# Design review: a minibinder against a Flavobacterium four helix bundle protein

The starting design was a 64-residue minibinder that set three helices against its target, a four helix bundle protein from Flavobacterium. Nothing was tested at the bench: all structures and effects on binding are computational predictions.

Target sequence: MKINLKLTYDQIFAVSKLTHQVYDLPPTVNPNEKEMRSIAYDIADKFMNKYKSIIKKGDVFDKKKTYKMALKFNEAKGLYRIIFDLLGTVNDVYYRAILDRLKNEIEPQIL

Starting design: MSEEEAALAFMEYMARRIAKRLEKEGDLNPERLKEELKKLFEFAKNNPENVYFFYKYVLGDEEQ

Folding the sequences together gives this model.
């Protein structure tokens, strides 16, 4: 089952920046944390690649333009969890709001 | 890395990508480019987090 998202540039940037934090985490021996990190790395890579693709197109100014992203079910669950866990690290009010809206958009699709 | 260096690198990269986009759309001319460069300047000024993220993770990757 795949989850199809329509994301603005600002959302893609915000997720890319948020998920990139995963690469800075100290090593872990916790099996559950290792599994979550594996999913988080895949999500971070997917969003970073999308972000780079948008930058290369030279069109980041249209706040209404959306980009399609398809996530596997486990990837969507992981993204929801990452946003849930890390939203408190986002100090910018606007970026917090658009990440929270994305989290709420994902939630009913992974129930 | 200084804020000025990151901003200049971002502006230079994006200006080239903007020009390529306008050329592909058949819209590359001085007035159109000036309009887009004004948008780019305001974006960079108002979005320092974007500029730093680009410099650290986009430009760095492409230079490897």
């Amino acid at each position: 089952m795949k989850i199809n998202l329509k994301l603005t540039y600002d959302q893609i940037f915000a997720v890319s920046k948020l998920t990139h934090q995963v690469y800075d985490l100290p090593p872990t021996v916790n099996p559950n944390e290792k599994e979550m990190r594996s999913i988080a790395y895949d999500i971070a890579d997917k969003f970073m690649n999308k972000y780079k693709s948008i930058i290369k197109k030279g069109d980041v100014f249209d706040k209404k333009k959306t980009y399609k992203m398809a996530l596997k079910f486990n990837e969507a669950k992981g993204l929801y969890r990452i946003i849930f866990d890390l939203l408190g690290t986002v100090n910018d009010v606007y970026y917090r709001a658009i990440l929270d809206r994305l989290k709420n958009e994902i939630e009913p699709q992974i129930l | 890395m200084s804020e000025e260096e990151a901003a200049l690198a971002f502006m230079e990269y994006m200006a080239r990508r903007i020009a390529k986009r306008l050329e592909k759309e058949g819209d590359l001319n001085p007035e159109r480019l000036k309009e887009e460069l004004k948008k780019l300047f305001e974006f960079a000024k108002n979005n320092p987090e974007n500029v730093y993220f680009f410099y650290k993770y986009v430009l760095g990757d492409e230079e490897q």

The binder's first helix lay along target residues I55 to F61, where a helix runs into a loop, with binder R17 and R21 hydrogen bonding to the backbone. Its second helix gathered K39, L40 and F43 around target F61. Its third crossed the target's helical face, placing N50 by target Y9 and Y95, F53 among target F13, M48 and Y51, and acidic D61 and E62 opposite target K52 and K56.

Each mutant was built on and compared with the template, meaning the best design up to that point.

## 1. M11K+E23A+E62L

M11K+E23A+E62L was a far better predicted binder and became the template. Binder positions 11 and 23 had no lasting contact with the target before or after. On helix 3, E62 had formed a salt bridge with target K56, whereas leucine rested against both K52 and K56, and binder V58 gained contact with target M48.

Lysine has a long hydrocarbon stem, and covering it may be worth more than an exposed ion pair. That makes E62L the likeliest contributor, although it was not tested alone.

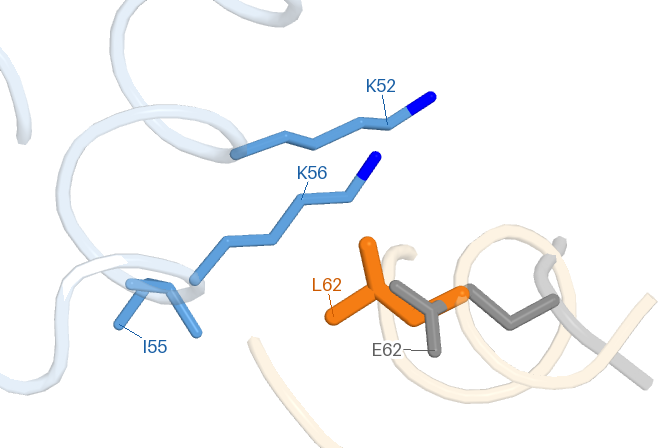
E62L beside target K52, I55 and K56, with the old side chain in gray, the new one in orange and target residues in blue. The close-ups each come from a single predicted structure, whose polar contacts are dashed; the discussion ignores those that don't recur across predictions.

## 2. Y13F+F53N

With Y13F+F53N, the modelled interface deteriorated sharply, and the binder could not be placed reliably. Binder F53 had filled a site lined by target F13, S16, K17, H20, M48 and Y51, which a small, polar asparagine would probably leave partly empty. Binder Y13, against target I55, lost only its hydroxyl, a milder change whose share is unknown.

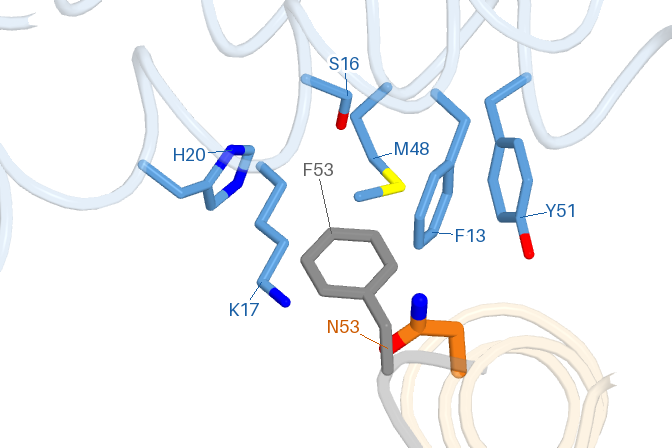
F53N with target F13, S16, K17, H20, M48 and Y51.

## 3. R17S+E36R

R17S+E36R was predicted to diminish binding. On helix 1, R17 had lain against target K56 and hydrogen bonded to its backbone, while serine only grazed the area. On helix 2, position 36 lost its faint contact with target F61. Binder R21 also traded its backbone bond to target G58 for a salt bridge with D59, close to the like charge of target K65. Serine may be too short to support this end of the helix.

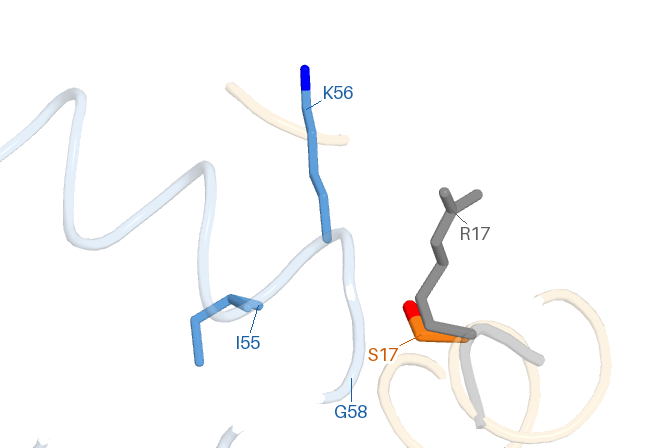
R17S near target I55, K56 and G58.

## 4. E36N+K39R+N50R

E36N+K39R+N50R was expected to be a weaker binder. Binder R50 reached a salt bridge with target D10 and kept the hydrogen bond to Y95, but lost the one to Y9. Binder R39 stayed on target F61, while N36 had no stable partner. Packing was also lost between binder F43 and target V60, and between binder V58 and target M48, so accommodating the arginines may have cost more than the charge pair returned.

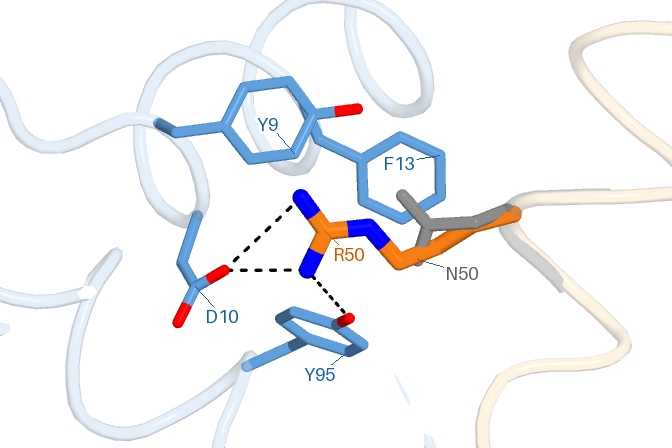
N50R among target Y9, D10, F13 and Y95.

## 5. Y13W+L40I

Y13W+L40I was a much poorer predicted binder. The tryptophan touched target K56 as well as I55, and isoleucine kept the contact that binder L40 had with target F61. Nearby, however, binder M14 came off target I55 and binder I18 off target G58. The larger ring or the differently branched isoleucine may have shifted helix 1.

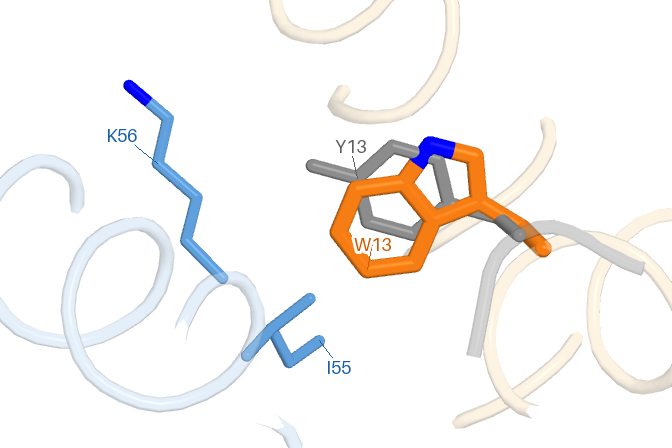
Y13W next to target I55 and K56.

## 6. R17M+N50Q

The modelled interface improved with R17M+N50Q, and both mutations joined the template. Binder Q50 kept the hydrogen bonds to target Y9 and Y95 and added one to D10, while neighbouring binder E49 settled against target K17 and Y95. Binder M17 gave up the arginine's backbone bond but still lay along target K56.

Glutamine's extra methylene seems to reach D10 without sacrificing the Y9 bond, as arginine had. Methionine, unlike serine, is long enough to cover the lysine stem. Either mutation, or both, could account for the gain.

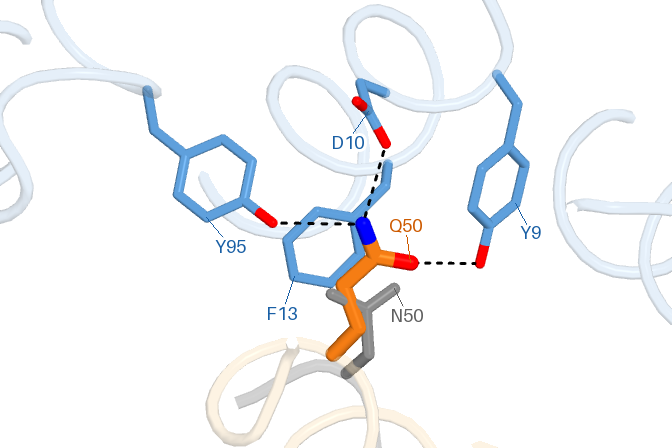
N50Q with target Y9, D10, F13 and Y95.

## 7. K24R+E36D

K24R+E36D was a poorer predicted binder than the new template. Both mutations conserved charge at the rim of the interface. Binder R24 brushed target K57, where lysine had made no regular contact, and binder D36 skimmed target F61 much as glutamate had. These contacts do not explain the loss.

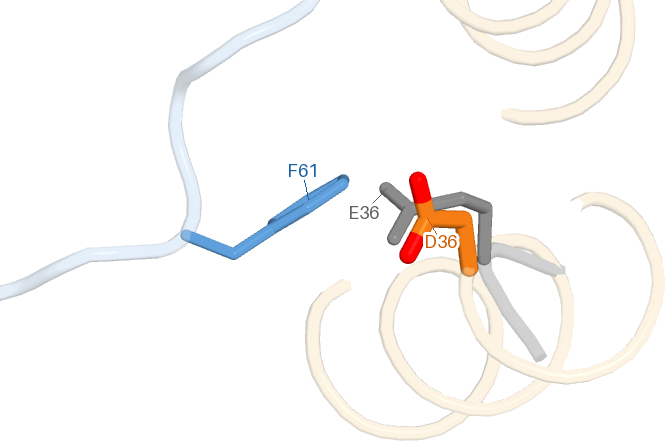
E36D near target F61.

## 8. Y13W+F43E+N47Y

Y13W+F43E+N47Y was predicted to diminish binding greatly, and no dependable arrangement of the complex emerged. Binder F43 had nestled against target Y9, V60 and F61, largely nonpolar surroundings that would be expected to disfavor a carboxylate. The mutant also enlarged binder Y13, on target I55, and binder loop residue N47, at the fringe of target K63 and Y95, so F43E cannot take all the blame.

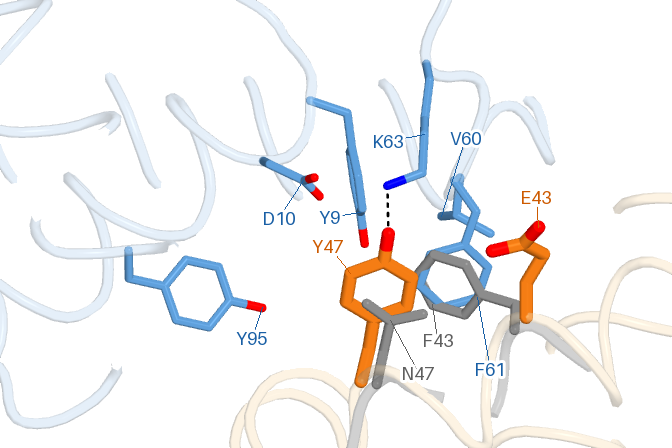
F43E and N47Y with target Y9, D10, V60, F61, K63 and Y95.

## 9. K24R+Q50I+G60P

A much weaker binder was expected from K24R+Q50I+G60P. Binder I50 still met target F13, but its side chain could not hydrogen bond to Y9, D10 or Y95. Binder R24 gained a bond to the backbone of target K57, while binder K39 and F43 lost their respective contacts with target F61 and V60. Binder position 60 stayed clear of the target, though proline could have distorted helix 3 and compounded the loss of polar bonds.

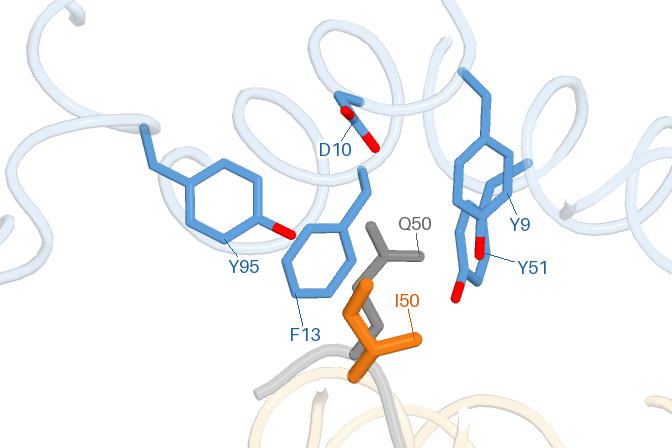
Q50I among target Y9, D10, F13, Y51 and Y95.

## 10. R21A+F43L+E49K

R21A+F43L+E49K made the modelled interface deteriorate severely, leaving the binder's position uncertain. Alanine could not supply the bond from binder R21 to the backbone of target G58, and leucine offered less surface than binder F43 to target Y9, V60 and F61. Binder E49 had paired with target K17 while sitting near target D92, so reversing its charge probably exchanged one repulsion for another and removed a salt bridge.

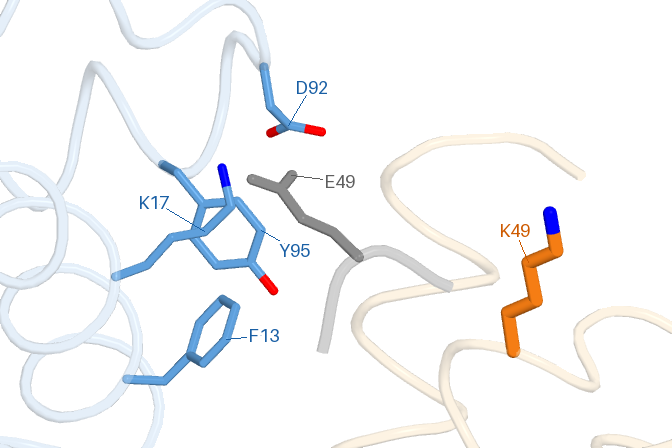
E49K, with the mutant laid onto the template's pose, beside target F13, K17, D92 and Y95.

## 11. K39R+L40F+Q50N

K39R+L40F+Q50N was a far poorer predicted binder. Back at asparagine, binder position 50 bonded to target Y9 but no longer to D10 or Y95. On helix 2, F40 remained against target F61, R39 moved from F61 to target V60, and binder F43 lost V60. Since asparagine had served in earlier templates, crowding at the target loop plausibly added to the effect of the shorter amide.

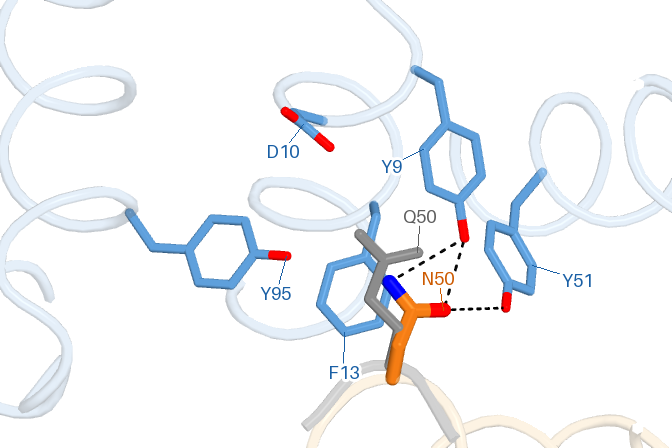
Q50N with target Y9, D10, F13, Y51 and Y95.

## 12. A6K+Y57N

Binding was predicted to diminish steeply with A6K+Y57N. Binder position 6 was away from the interface in both forms, and binder N57 touched target H20 just as tyrosine had. The contacts thus offer little explanation, although asparagine would cover less of the histidine ring and is less comfortable in a helix.

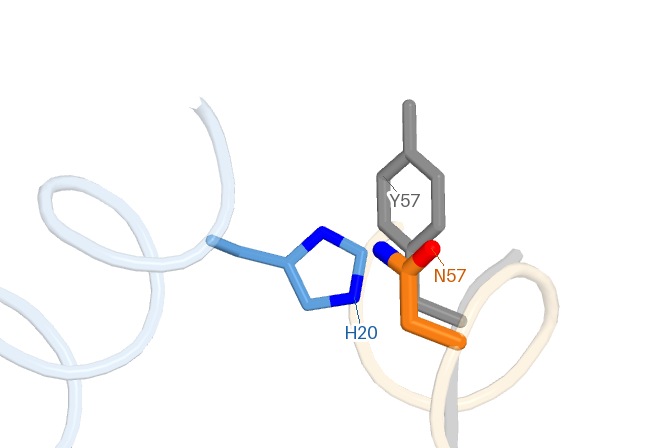
Y57N beside target H20.

## 13. F53K+D61E+L62M

F53K+D61E+L62M was expected to be a far weaker binder, and its placement on the target was unresolved. Two changes were conservative: binder D61 had formed a salt bridge with target K52, and binder L62 had covered target K52 and K56. F53K is the stronger suspect, because it replaced a well-enclosed ring with a positive charge close to target K17.

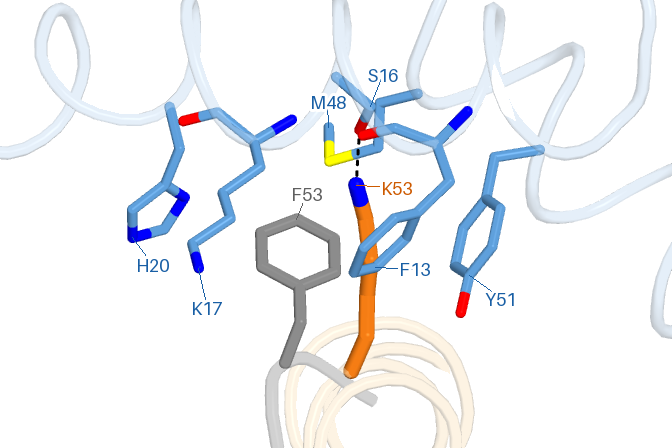
F53K with target F13, S16, K17, H20, M48 and Y51.

## 14. R21E+E36K+F54L

The modelled interface deteriorated greatly under R21E+E36K+F54L, and no trustworthy binding mode remained. Unlike binder R21, glutamate cannot donate a side-chain hydrogen bond to the backbone of target G58, and it might be repelled by target D59. Binder F54 also lost the ring that had leaned on target I55, and binder E36 reversed charge at the edge of target F61. Their effects could not be separated.

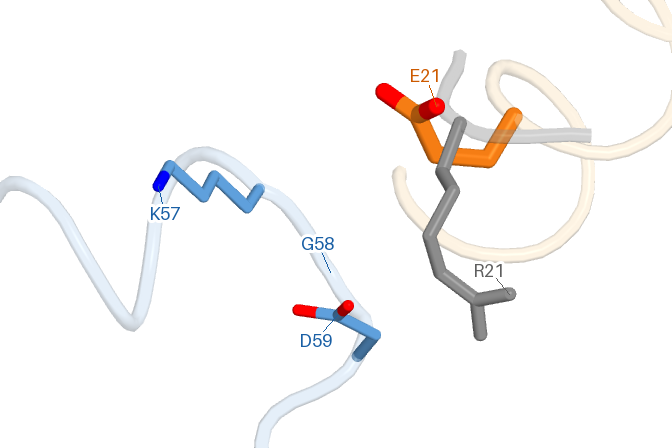
R21E near target K57, G58 and D59.

## 15. I18D+F53K+V58L

I18D+F53K+V58L was a much poorer predicted binder, with no convincing fit to the target. Charges replaced both binder I18, which had rested on target G58 and F61, and binder F53 on the helical face. Stripping water from those charges would probably be costly. V58L added bulk where the binder had met target M48, Y51 and K52, with unknown effect.

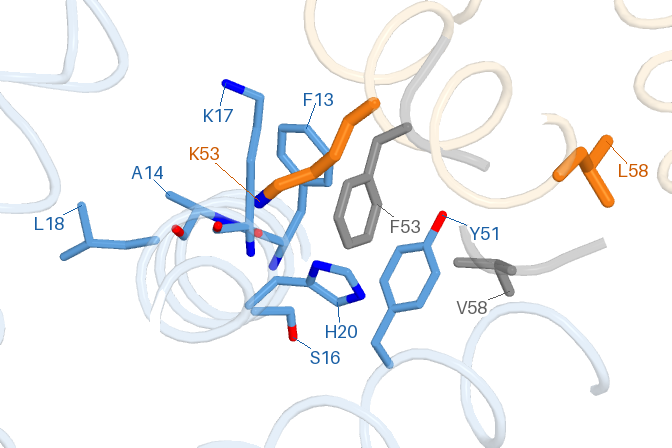
F53K and V58L, with the mutant laid onto the template's pose, among target F13, A14, S16, K17, L18, H20 and Y51.

## 16. R21L+N47E+E49W

R21L+N47E+E49W was predicted to diminish binding by a wide margin. Binder W49 spread over target F13, K17, V90, D92 and Y95, and binder E47 turned a marginal contact with target Y95 into a hydrogen bond. However, the salt bridge to target K17 was gone, binder L21 scarcely reached target K57 and G58, and binder F43 left target V60. The added surface apparently did not make up for the lost charge pair and the looser hold on the loop.

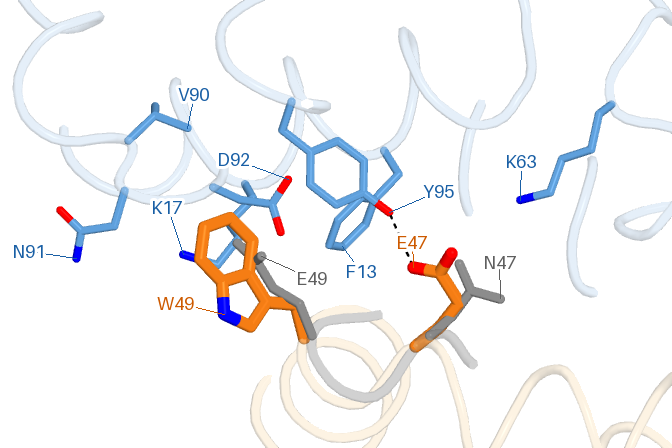
E49W and N47E with target F13, K17, K63, V90, N91, D92 and Y95.

## 17. R21L+L40I+F54Q

R21L+L40I+F54Q was expected to be a much weaker binder. Binder Q54 stayed on target I55 and added hydrogen bonds to Y9 and Y51, and binder I40 stayed on target F61. Helix 1 rearranged, though: L21 lost the target, Y13 and M14 left target I55, and binder K20 bonded to the backbone of target I55 and K56. The new polar bonds seem to have been a poor exchange for the original packing and the R21 anchor.

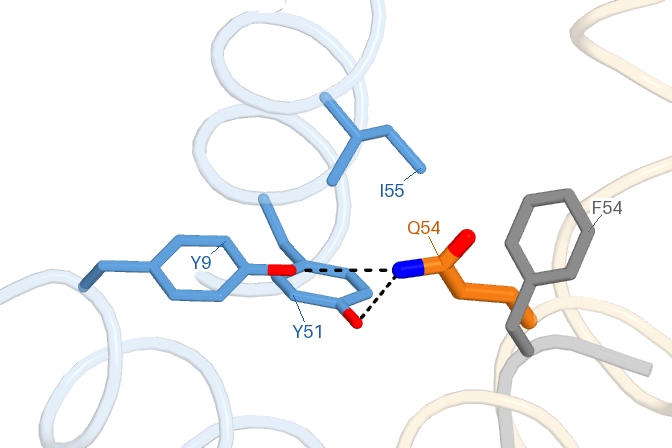
F54Q beside target Y9, Y51 and I55.

## The resulting design and what the target wants

The best design was mutant 6, which carried M11K+R17M+E23A+N50Q+E62L and was a far better predicted binder than the start.

Final sequence: MSEEEAALAFKEYMARMIAKRLAKEGDLNPERLKEELKKLFEFAKNNPEQVYFFYKYVLGDLEQ

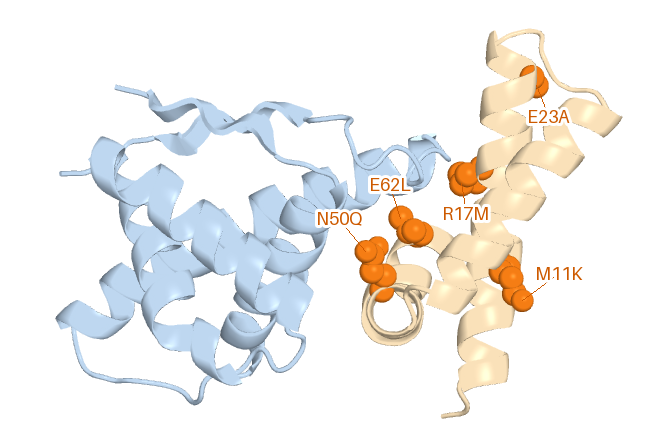
The whole final complex, with the target in pale blue, the binder in pale orange and side chains that differ from the start as orange spheres.

Because mutations always came in groups, preferences at single positions are inferences. The predictions favor a nonpolar core, with binder F53 on the target's helical face, binder I18, L40 and F43 around target F61, and binder Y13, M14 and F54 on target I55. They also favor nonpolar side chains long enough to cover the stems of target K52 and K56, as binder M17 and L62 did between them, and keeping binder Y57 against target H20.

Among polar contacts, the predictions favor glutamine at binder position 50 to link target Y9, D10 and Y95, and arginine at 21 for the backbone of target G58. The best design also kept acids at 49 and 61 opposite target K17 and K52. The predictions argue against polar or charged replacements in the core, extra bulk at binder position 13, a short side chain at 17, and new contacts gained at the expense of the hold on the target's G58 to F61 loop.